The binder covered a helical surface of a DUF3572 domain-containing protein from Devosia sp., where leucines, prolines and a methionine lay among polar and charged side chains. Computation supplied every structure and every change in binding described here, and no measurement confirmed them.

Target sequence: MQEKPFSSPDNAHQLHQGKILSEAGLGFLLNDPEELLRFMDISGYNPDSLRQALTSPELELAILSYFANNEPALLAMCANSGIKPSRFMSFVQNQGAGI

The starting design, a 90-residue minibinder: MSEVEEFREFVEEIEKEFDELKRKNEGLRDNPKVRMAFELFGVLIELVEKRVKKNPEGWKKALKALKKLLRKWQEFIRKAIEERRRRRRR

Co-folded model of the target and the binder:
């Protein structure tokens, strides 16, 4: 009888995967200043709002959405992190991230 | 000395060089790209410094990568300044 734990194993696994993917994306952006500047321009973040949003769910979604909508950046980030682009896209599409 | 103390001295050097870049290039920072790059680097320096100070042992294995990250940003800013100066000379 599986009852209604707020953090079921499937839910915790999806949250963990989202964090792993967004952290890989953030790490790529921080190591590529031109790409980070482009992310900032598209997302509307400024330096102060980025600082305040670190580790927030909103920033996680913004990072995932950026790469899902920018194939050259996605391919580069995935190659750098050892992630298959198709697995990245499958995760984002299953989460309904509004891409 | 210790890797963490050496890293702290490295960050102090980066901050001094960053302040000098800001002073020498005050007029070029009106360019939106240059201004954004300076502001972001300032945030990055502060973030790295605070995180390592809060948990030195947790960051010990990453200190070399953090040095490379900060130097990469410094070089990016220098290139952005040089590109802006070349366009102004034309």
């Amino acid at each position: 009888m599986q009852e209604k734990p707020f953090s079921s194993p499937d839910n915790a696994h999806q949250l963990h995967q989202g964090k792993i993917l967004s952290e890989a994306g953030l790490g790529f952006l921080l190591n590529d200043p031109e790409e980070l500047l482009r992310f900032m321009d598209i997302s509307g973040y400024n330096p102060d709002s980025l600082r305040q949003a670190l580790t927030s769910p909103e920033l996680e979604l913004a990072i995932l959405s950026y790469f899902a909508n920018n194939e050259p950046a996605l391919l580069a980030m995935c190659a750098n992190s050892g992630i298959k682009p198709s697995r990245f896209m499958s995760f984002v599409q299953n989460q309904g991230a509004g891409i | 000395m210790s890797e963490v103390e050496e890293f702290r001295e490295f960050v102090e050097e980066i901050e001094k060089e960053f302040d000098e870049l800001k002073r020498k290039n005050e007029g070029l920072r009106d360019n939106p790209k240059v201004r954004m790059a300076f502001e972001l680097f300032g945030v990055l320096i502060e973030l790295v410094e605070k995180r390592v100070k809060k948990n030195p042992e947790g960051w010990k294995k990453a200190l070399k990568a953090l040095k490379k990250l900060l130097r990469k940003w410094q070089e990016f800013i220098r290139k952005a300044i040089e590109e802006r100066r070349r366009r102004r000379r034309r």

Binder helix 2 lay across the target's Leu36, Leu37, Met40 and Pro47, reaching Glu34 at one end and Arg51 and Leu54 at the other. Helix 3 met the stretch from Leu30 to Leu37. Each step edited the best binder so far, called the parent, and was judged against it.

## Step 1: Positions 51 and 90

Editing binder Arg51 to Lys and Arg90 to Gln raised predicted affinity. In helix 2, Arg51 had only grazed target Leu54, and the lysine made no lasting contact. Position 90, at the tail, had none before or after. The contacts left the gain unexplained, but this design became the parent.

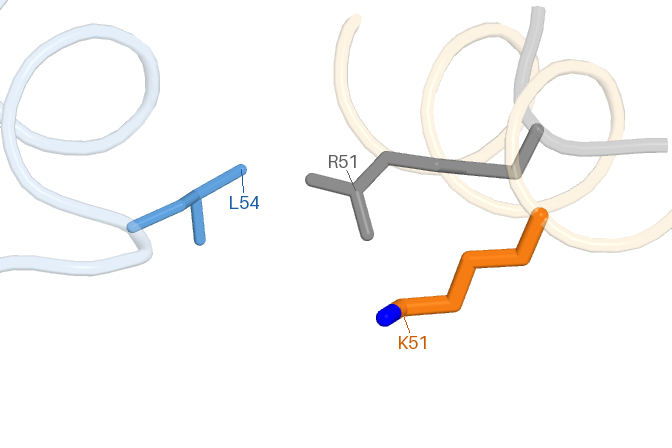
Binder Arg51 to Lys near target Leu54, with the old side chain gray, the new one orange and target residues blue. These views use one predicted model apiece and draw its polar contacts as dashes; the description keeps to bonds found in a majority of the models.

## Step 2: Positions 72 and 76

Lys72 to Arg and Phe76 to Tyr, both in helix 3, left predicted affinity about level. Arginine kept the hydrogen bond to the target's Asn31 backbone and also touched Pro33. Tyrosine covered target Pro33, Glu34 and Leu37 as phenylalanine had. Similar chemistry apparently did similar work, and the parent stayed.

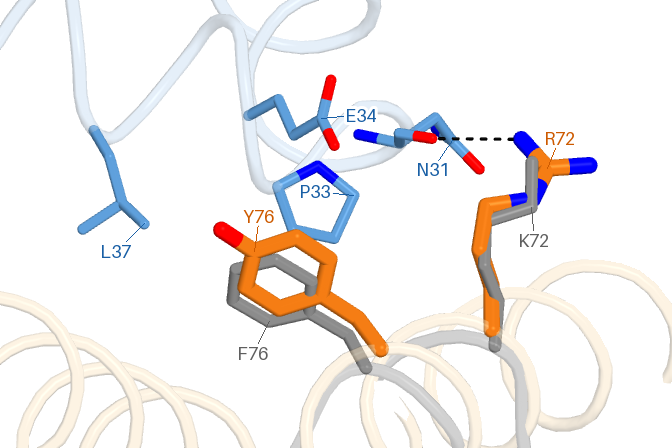
Lys72 to Arg and Phe76 to Tyr beside target Asn31, Pro33, Glu34 and Leu37.

## Step 3: Positions 40 and 76

With Leu40 to Val and Phe76 to Met, predicted affinity fell sharply. Leu40, in helix 2, had nestled against target Leu36, Met40 and Pro47, and the variant could not be placed reliably. Valine's shorter reach, the loss of the flat ring at 76, or both may have loosened the hydrophobic packing.

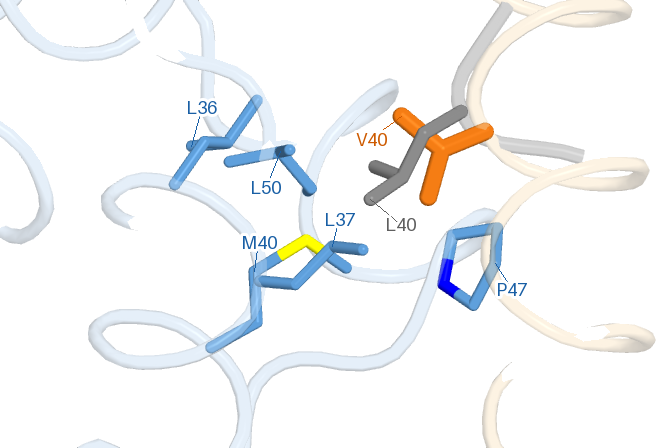
Leu40 to Val among target Leu36, Leu37, Met40, Pro47 and Leu50.

## Step 4: Positions 36 and 69

Met36 to Ile and Leu69 to Met were expected to make little difference. Isoleucine preserved helix 2's contacts with target Leu37 and Pro47. In helix 3, methionine reached target Leu30 as well as Asn31. Both sites remained hydrophobic, and neither edit was kept.

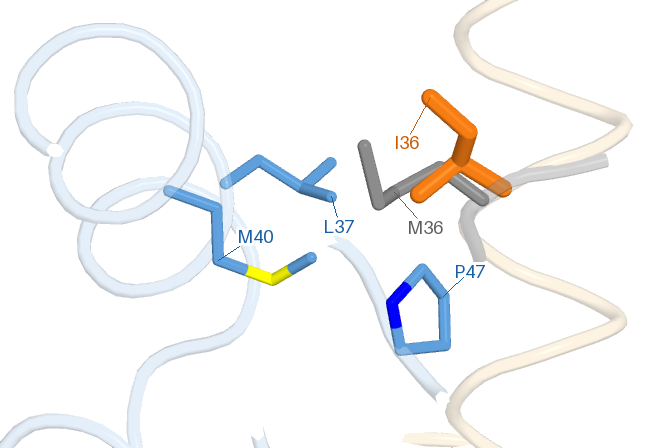
Met36 to Ile facing target Leu37, Met40 and Pro47.

## Step 5: Positions 33 and 43

Lys33 to Glu with Val43 to Ala was expected to hurt badly. No dependable binding arrangement emerged. Lys33 had formed a salt bridge with target Glu34, which a glutamate would tend to repel. Val43 had rested on target Pro47 and Arg51, where alanine offered less surface. Either helix 2 edit could have been responsible.

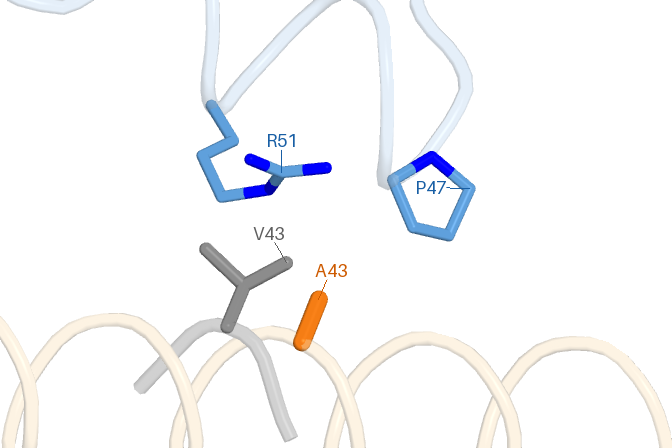
Val43 to Ala next to target Pro47 and Arg51.

## Step 6: Positions 44 and 47

Predicted affinity fell steeply after Leu44 to Phe and Leu47 to Asn in helix 2. The new residues still met target Leu30 and Leu54, respectively, but binder Lys33 lost its salt bridge. The ring may have crowded the interface, or the polar amide may have been a poor neighbor for leucine.

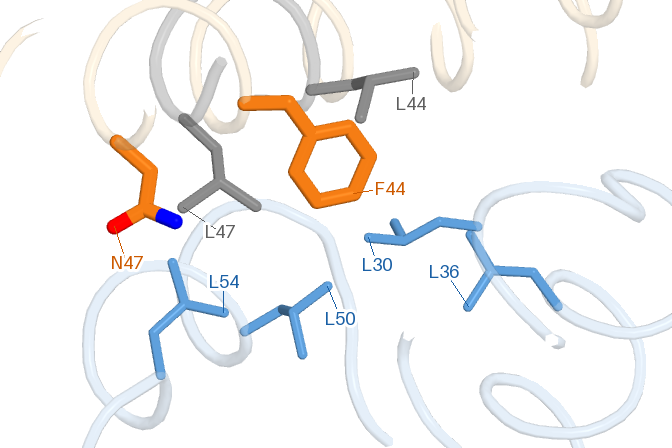
Leu44 to Phe and Leu47 to Asn with target Leu30, Leu36, Leu50 and Leu54.

## Step 7: Positions 40 and 47

Leu40 to Glu and Leu47 to Met lowered predicted affinity greatly. The binder's position became uncertain. Methionine retained the greasy character that had faced target Leu54, so the likelier cause was glutamate, whose charge would be costly to bury against target Leu36, Met40 and Pro47.

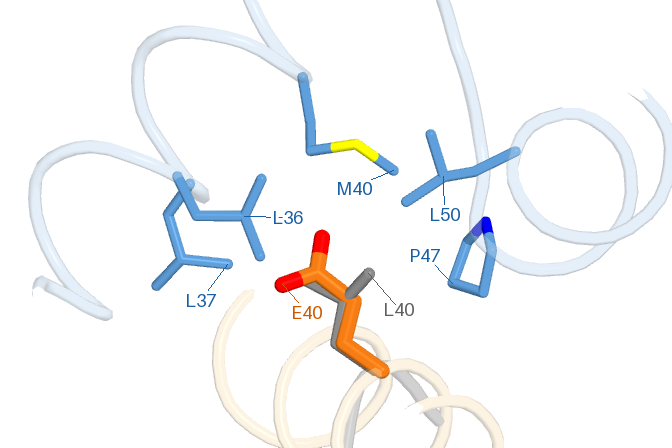
Leu40 to Glu, overlaid on the parent's pose, among target Leu36, Leu37, Met40, Pro47 and Leu50.

## Step 8: Positions 69 and 73

Leu69 to Met and Trp73 to His were expected to help. Methionine again added target Leu30 to its Asn31 contact. Histidine, which like tryptophan has a ring NH, kept the hydrogen bond to the target's Leu30 backbone and the contact with Pro33, while giving up Leu36.

The smaller ring may have let helix 3 settle better. Met69 had brought no gain alongside Ile36, which hinted at a role for histidine without isolating it. Both edits passed into the new parent.

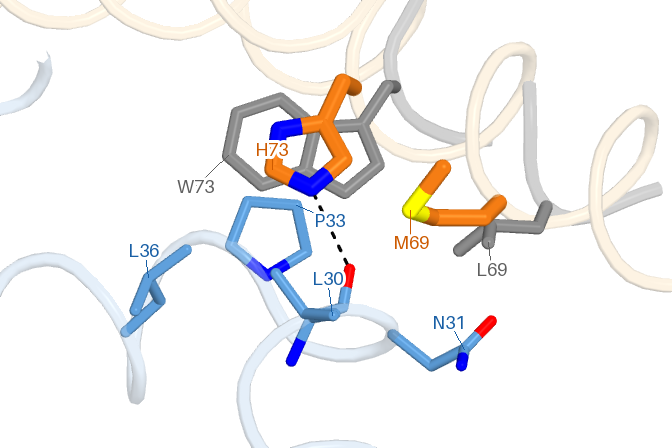
Leu69 to Met and Trp73 to His against target Leu30, Asn31, Pro33 and Leu36.

## Step 9: Positions 47 and 76

Predicted affinity held roughly steady with Leu47 to Ala and Phe76 to Tyr. Alanine let go of target Leu54 and merely brushed Arg51, while tyrosine kept the ring's contacts. Binder Lys33 lost its salt bridge, though Leu40 and Lys72 picked up packing. Neither the Leu54 contact nor that bridge appeared essential. The parent was retained.

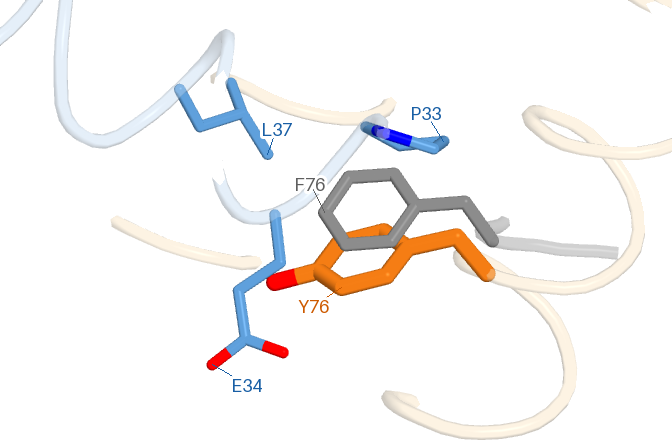
Phe76 to Tyr over target Pro33, Glu34 and Leu37.

## Step 10: Positions 36 and 73

Met36 to Tyr and His73 to Val brought a large fall in predicted affinity. Tyrosine left target Leu37 and Met40 for Asn46, keeping Pro47. Valine, with no side-chain donor, lost the hydrogen bond to target Leu30 and made no stable contact. The binder shifted, and its Lys72 lost the bond to Asn31 too. Extra bulk at 36 or the missing anchor at 73 could have moved it.

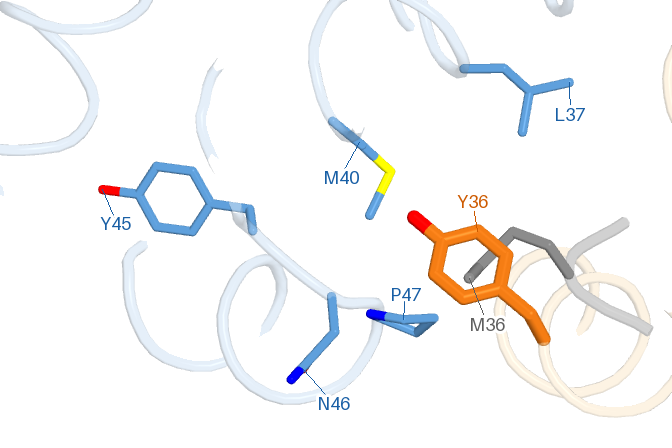
Met36 to Tyr near target Leu37, Met40, Tyr45, Asn46 and Pro47.

## Step 11: Positions 33 and 43

Pairing Lys33 to Pro with Val43 to Ala was expected to hurt severely. Proline could not pair with target Glu34 and only skimmed Leu37. Alanine hardly reached target Pro47 and Arg51. Helix 2 had thus given up both a salt bridge and close nonpolar packing.

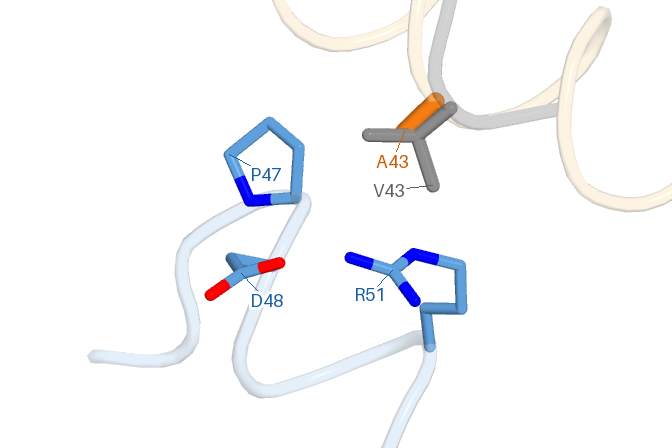
Val43 to Ala opposite target Pro47, Asp48 and Arg51.

## Step 12: Positions 33 and 46

Lys33 to Pro and Glu46 to Asp left predicted affinity essentially unchanged, so the parent stood. Proline made no lasting target contact, while aspartate, though shorter, kept the salt bridge to target Arg51. Proline was probably tolerated because it sat near the start of helix 2. Its acceptance here pointed to Val43 to Ala as the main cost in step 11.

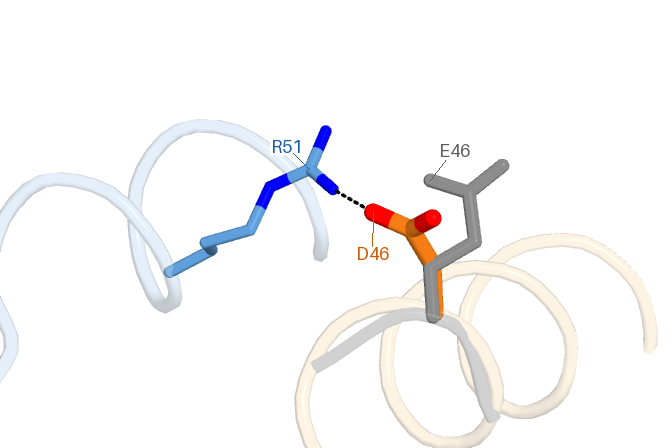
Glu46 to Asp beside target Arg51.

## Step 13: Positions 43 and 72

After Val43 to Ser and Lys72 to Ser, predicted affinity fell a long way. Ser43 made only glancing contact with target Pro47, Asp48 and Arg51. Ser72 touched target Pro33 but lost the hydrogen bond to Asn31, and binder Lys33's salt bridge also went. Both serines were probably too short for the jobs they inherited.

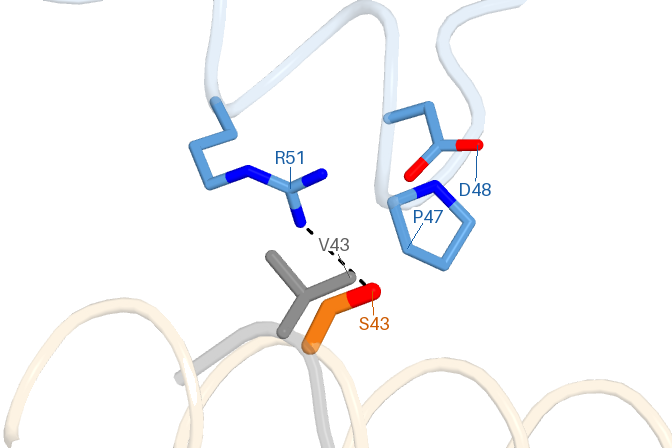
Val43 to Ser near target Pro47, Asp48 and Arg51.

## Step 14: Positions 40 and 46

A steep fall in predicted affinity followed Leu40 to His and Glu46 to Val. The model offered no trustworthy complex. A polar ring had replaced the leucine against target Leu36 and Pro47, and valine removed the charge that paired with target Arg51. Both losses plausibly contributed.

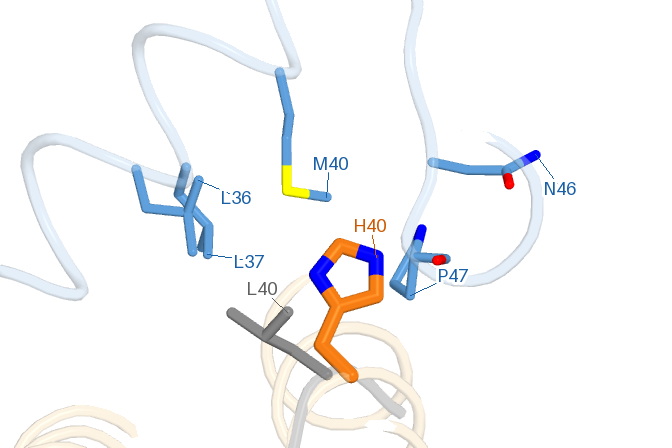
Leu40 to His, overlaid on the parent's pose, among target Leu36, Leu37, Met40, Asn46 and Pro47.

## Step 15: Positions 47 and 76

Leu47 to Phe together with Phe76 to Leu was expected to hurt considerably. Phe47 still met target Leu54, while Leu76 kept Pro33 and Leu37 but lost Glu34. Binder Lys33, Met36 and Leu40 also shed contacts. Added bulk at 47 may have pried helix 2 away, or leucine may have covered too little of the ring's footprint.

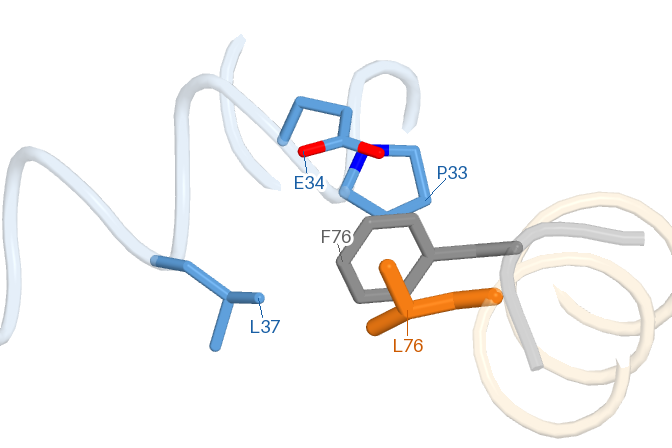
Phe76 to Leu over target Pro33, Glu34 and Leu37.

## Step 16: Positions 39 and 43

Glu39 to Ser and Val43 to Gln, both in helix 2, sent predicted affinity far down. Serine packed against target Pro47, which glutamate had scarcely touched. Glutamine kept its Pro47 contact and hydrogen-bonded to target Arg51. These contacts did not explain the fall, although a long polar side chain may have replaced compact valine poorly.

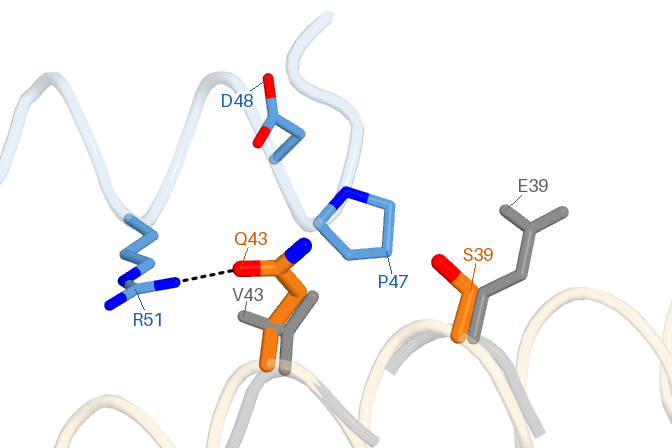
Glu39 to Ser and Val43 to Gln with target Pro47, Asp48 and Arg51.

## Step 17: Positions 40 and 76

Predicted affinity fell heavily with Leu40 to Glu and Phe76 to Asn. The variant found no convincing placement. Each helix had traded a hydrophobic side chain for one that prefers water, which presumably suited neither target Leu36 and Pro47 nor Pro33 and Leu37.

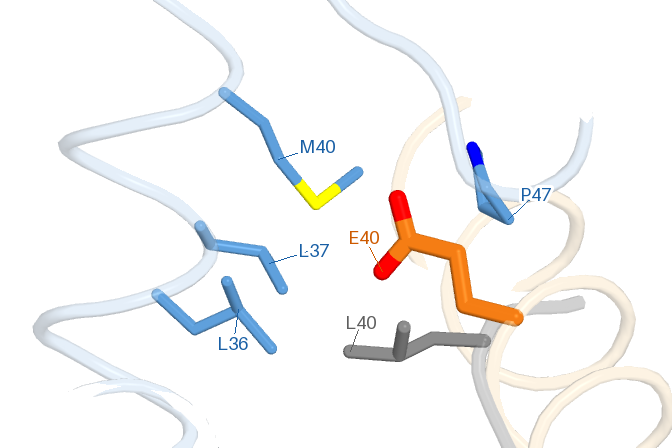
Leu40 to Glu, overlaid on the parent's pose, facing target Leu36, Leu37, Met40 and Pro47.

## Step 18: Positions 33 and 40

Lys33 to Gln and Leu40 to Ala were expected to hurt greatly. The binder could not be positioned with confidence. Since the salt bridge to target Glu34 had been dispensable before, suspicion fell on alanine, probably too small to fill leucine's space against target Leu36 and Pro47.

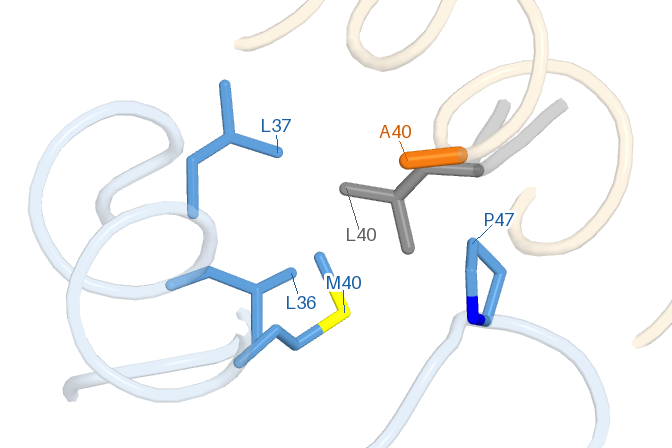
Leu40 to Ala among target Leu36, Leu37, Met40 and Pro47.

## What the target wanted

The best design came from step 8 and carried Arg51 to Lys, Leu69 to Met, Trp73 to His and Arg90 to Gln. Its predicted affinity was far above that of the start, and its interface was modelled with confidence.

Final sequence: MSEVEEFREFVEEIEKEFDELKRKNEGLRDNPKVRMAFELFGVLIELVEKKVKKNPEGWKKALKALKKMLRKHQEFIRKAIEERRRRRRQ

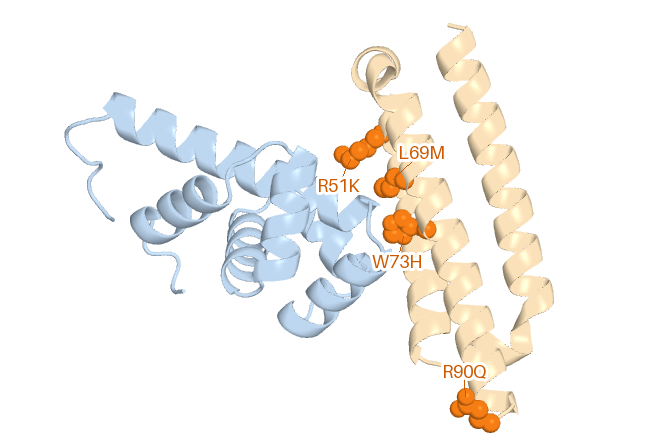
The final complex, with the target pale blue, the binder pale orange and side chains that differ from the start as orange spheres.

On binder helix 2, the predictions favored a hydrophobic center: leucine at 40 against target Leu36 and Pro47, valine at 43 against Pro47 and Arg51, and methionine or isoleucine at 36 against Leu37. An acid at 46, long or short, paired with target Arg51. The outer contacts were more forgiving, as Pro33 and Ala47 in the binder showed.

On helix 3, they favored hydrogen-bond donors for the target's backbone: lysine or arginine at 72 for Asn31, and histidine at 73 for Leu30, accompanied by methionine at 69. Position 76 suited phenylalanine or tyrosine lying over target Pro33, Glu34 and Leu37.

Because edits came in pairs, each preference remained an inference. The predictions argued most consistently against smaller or polar residues at 40 and 43 and against losing the ring at 76, and more tentatively against removing the donors at 72 and 73 or adding bulky rings at 36, 44 and 47.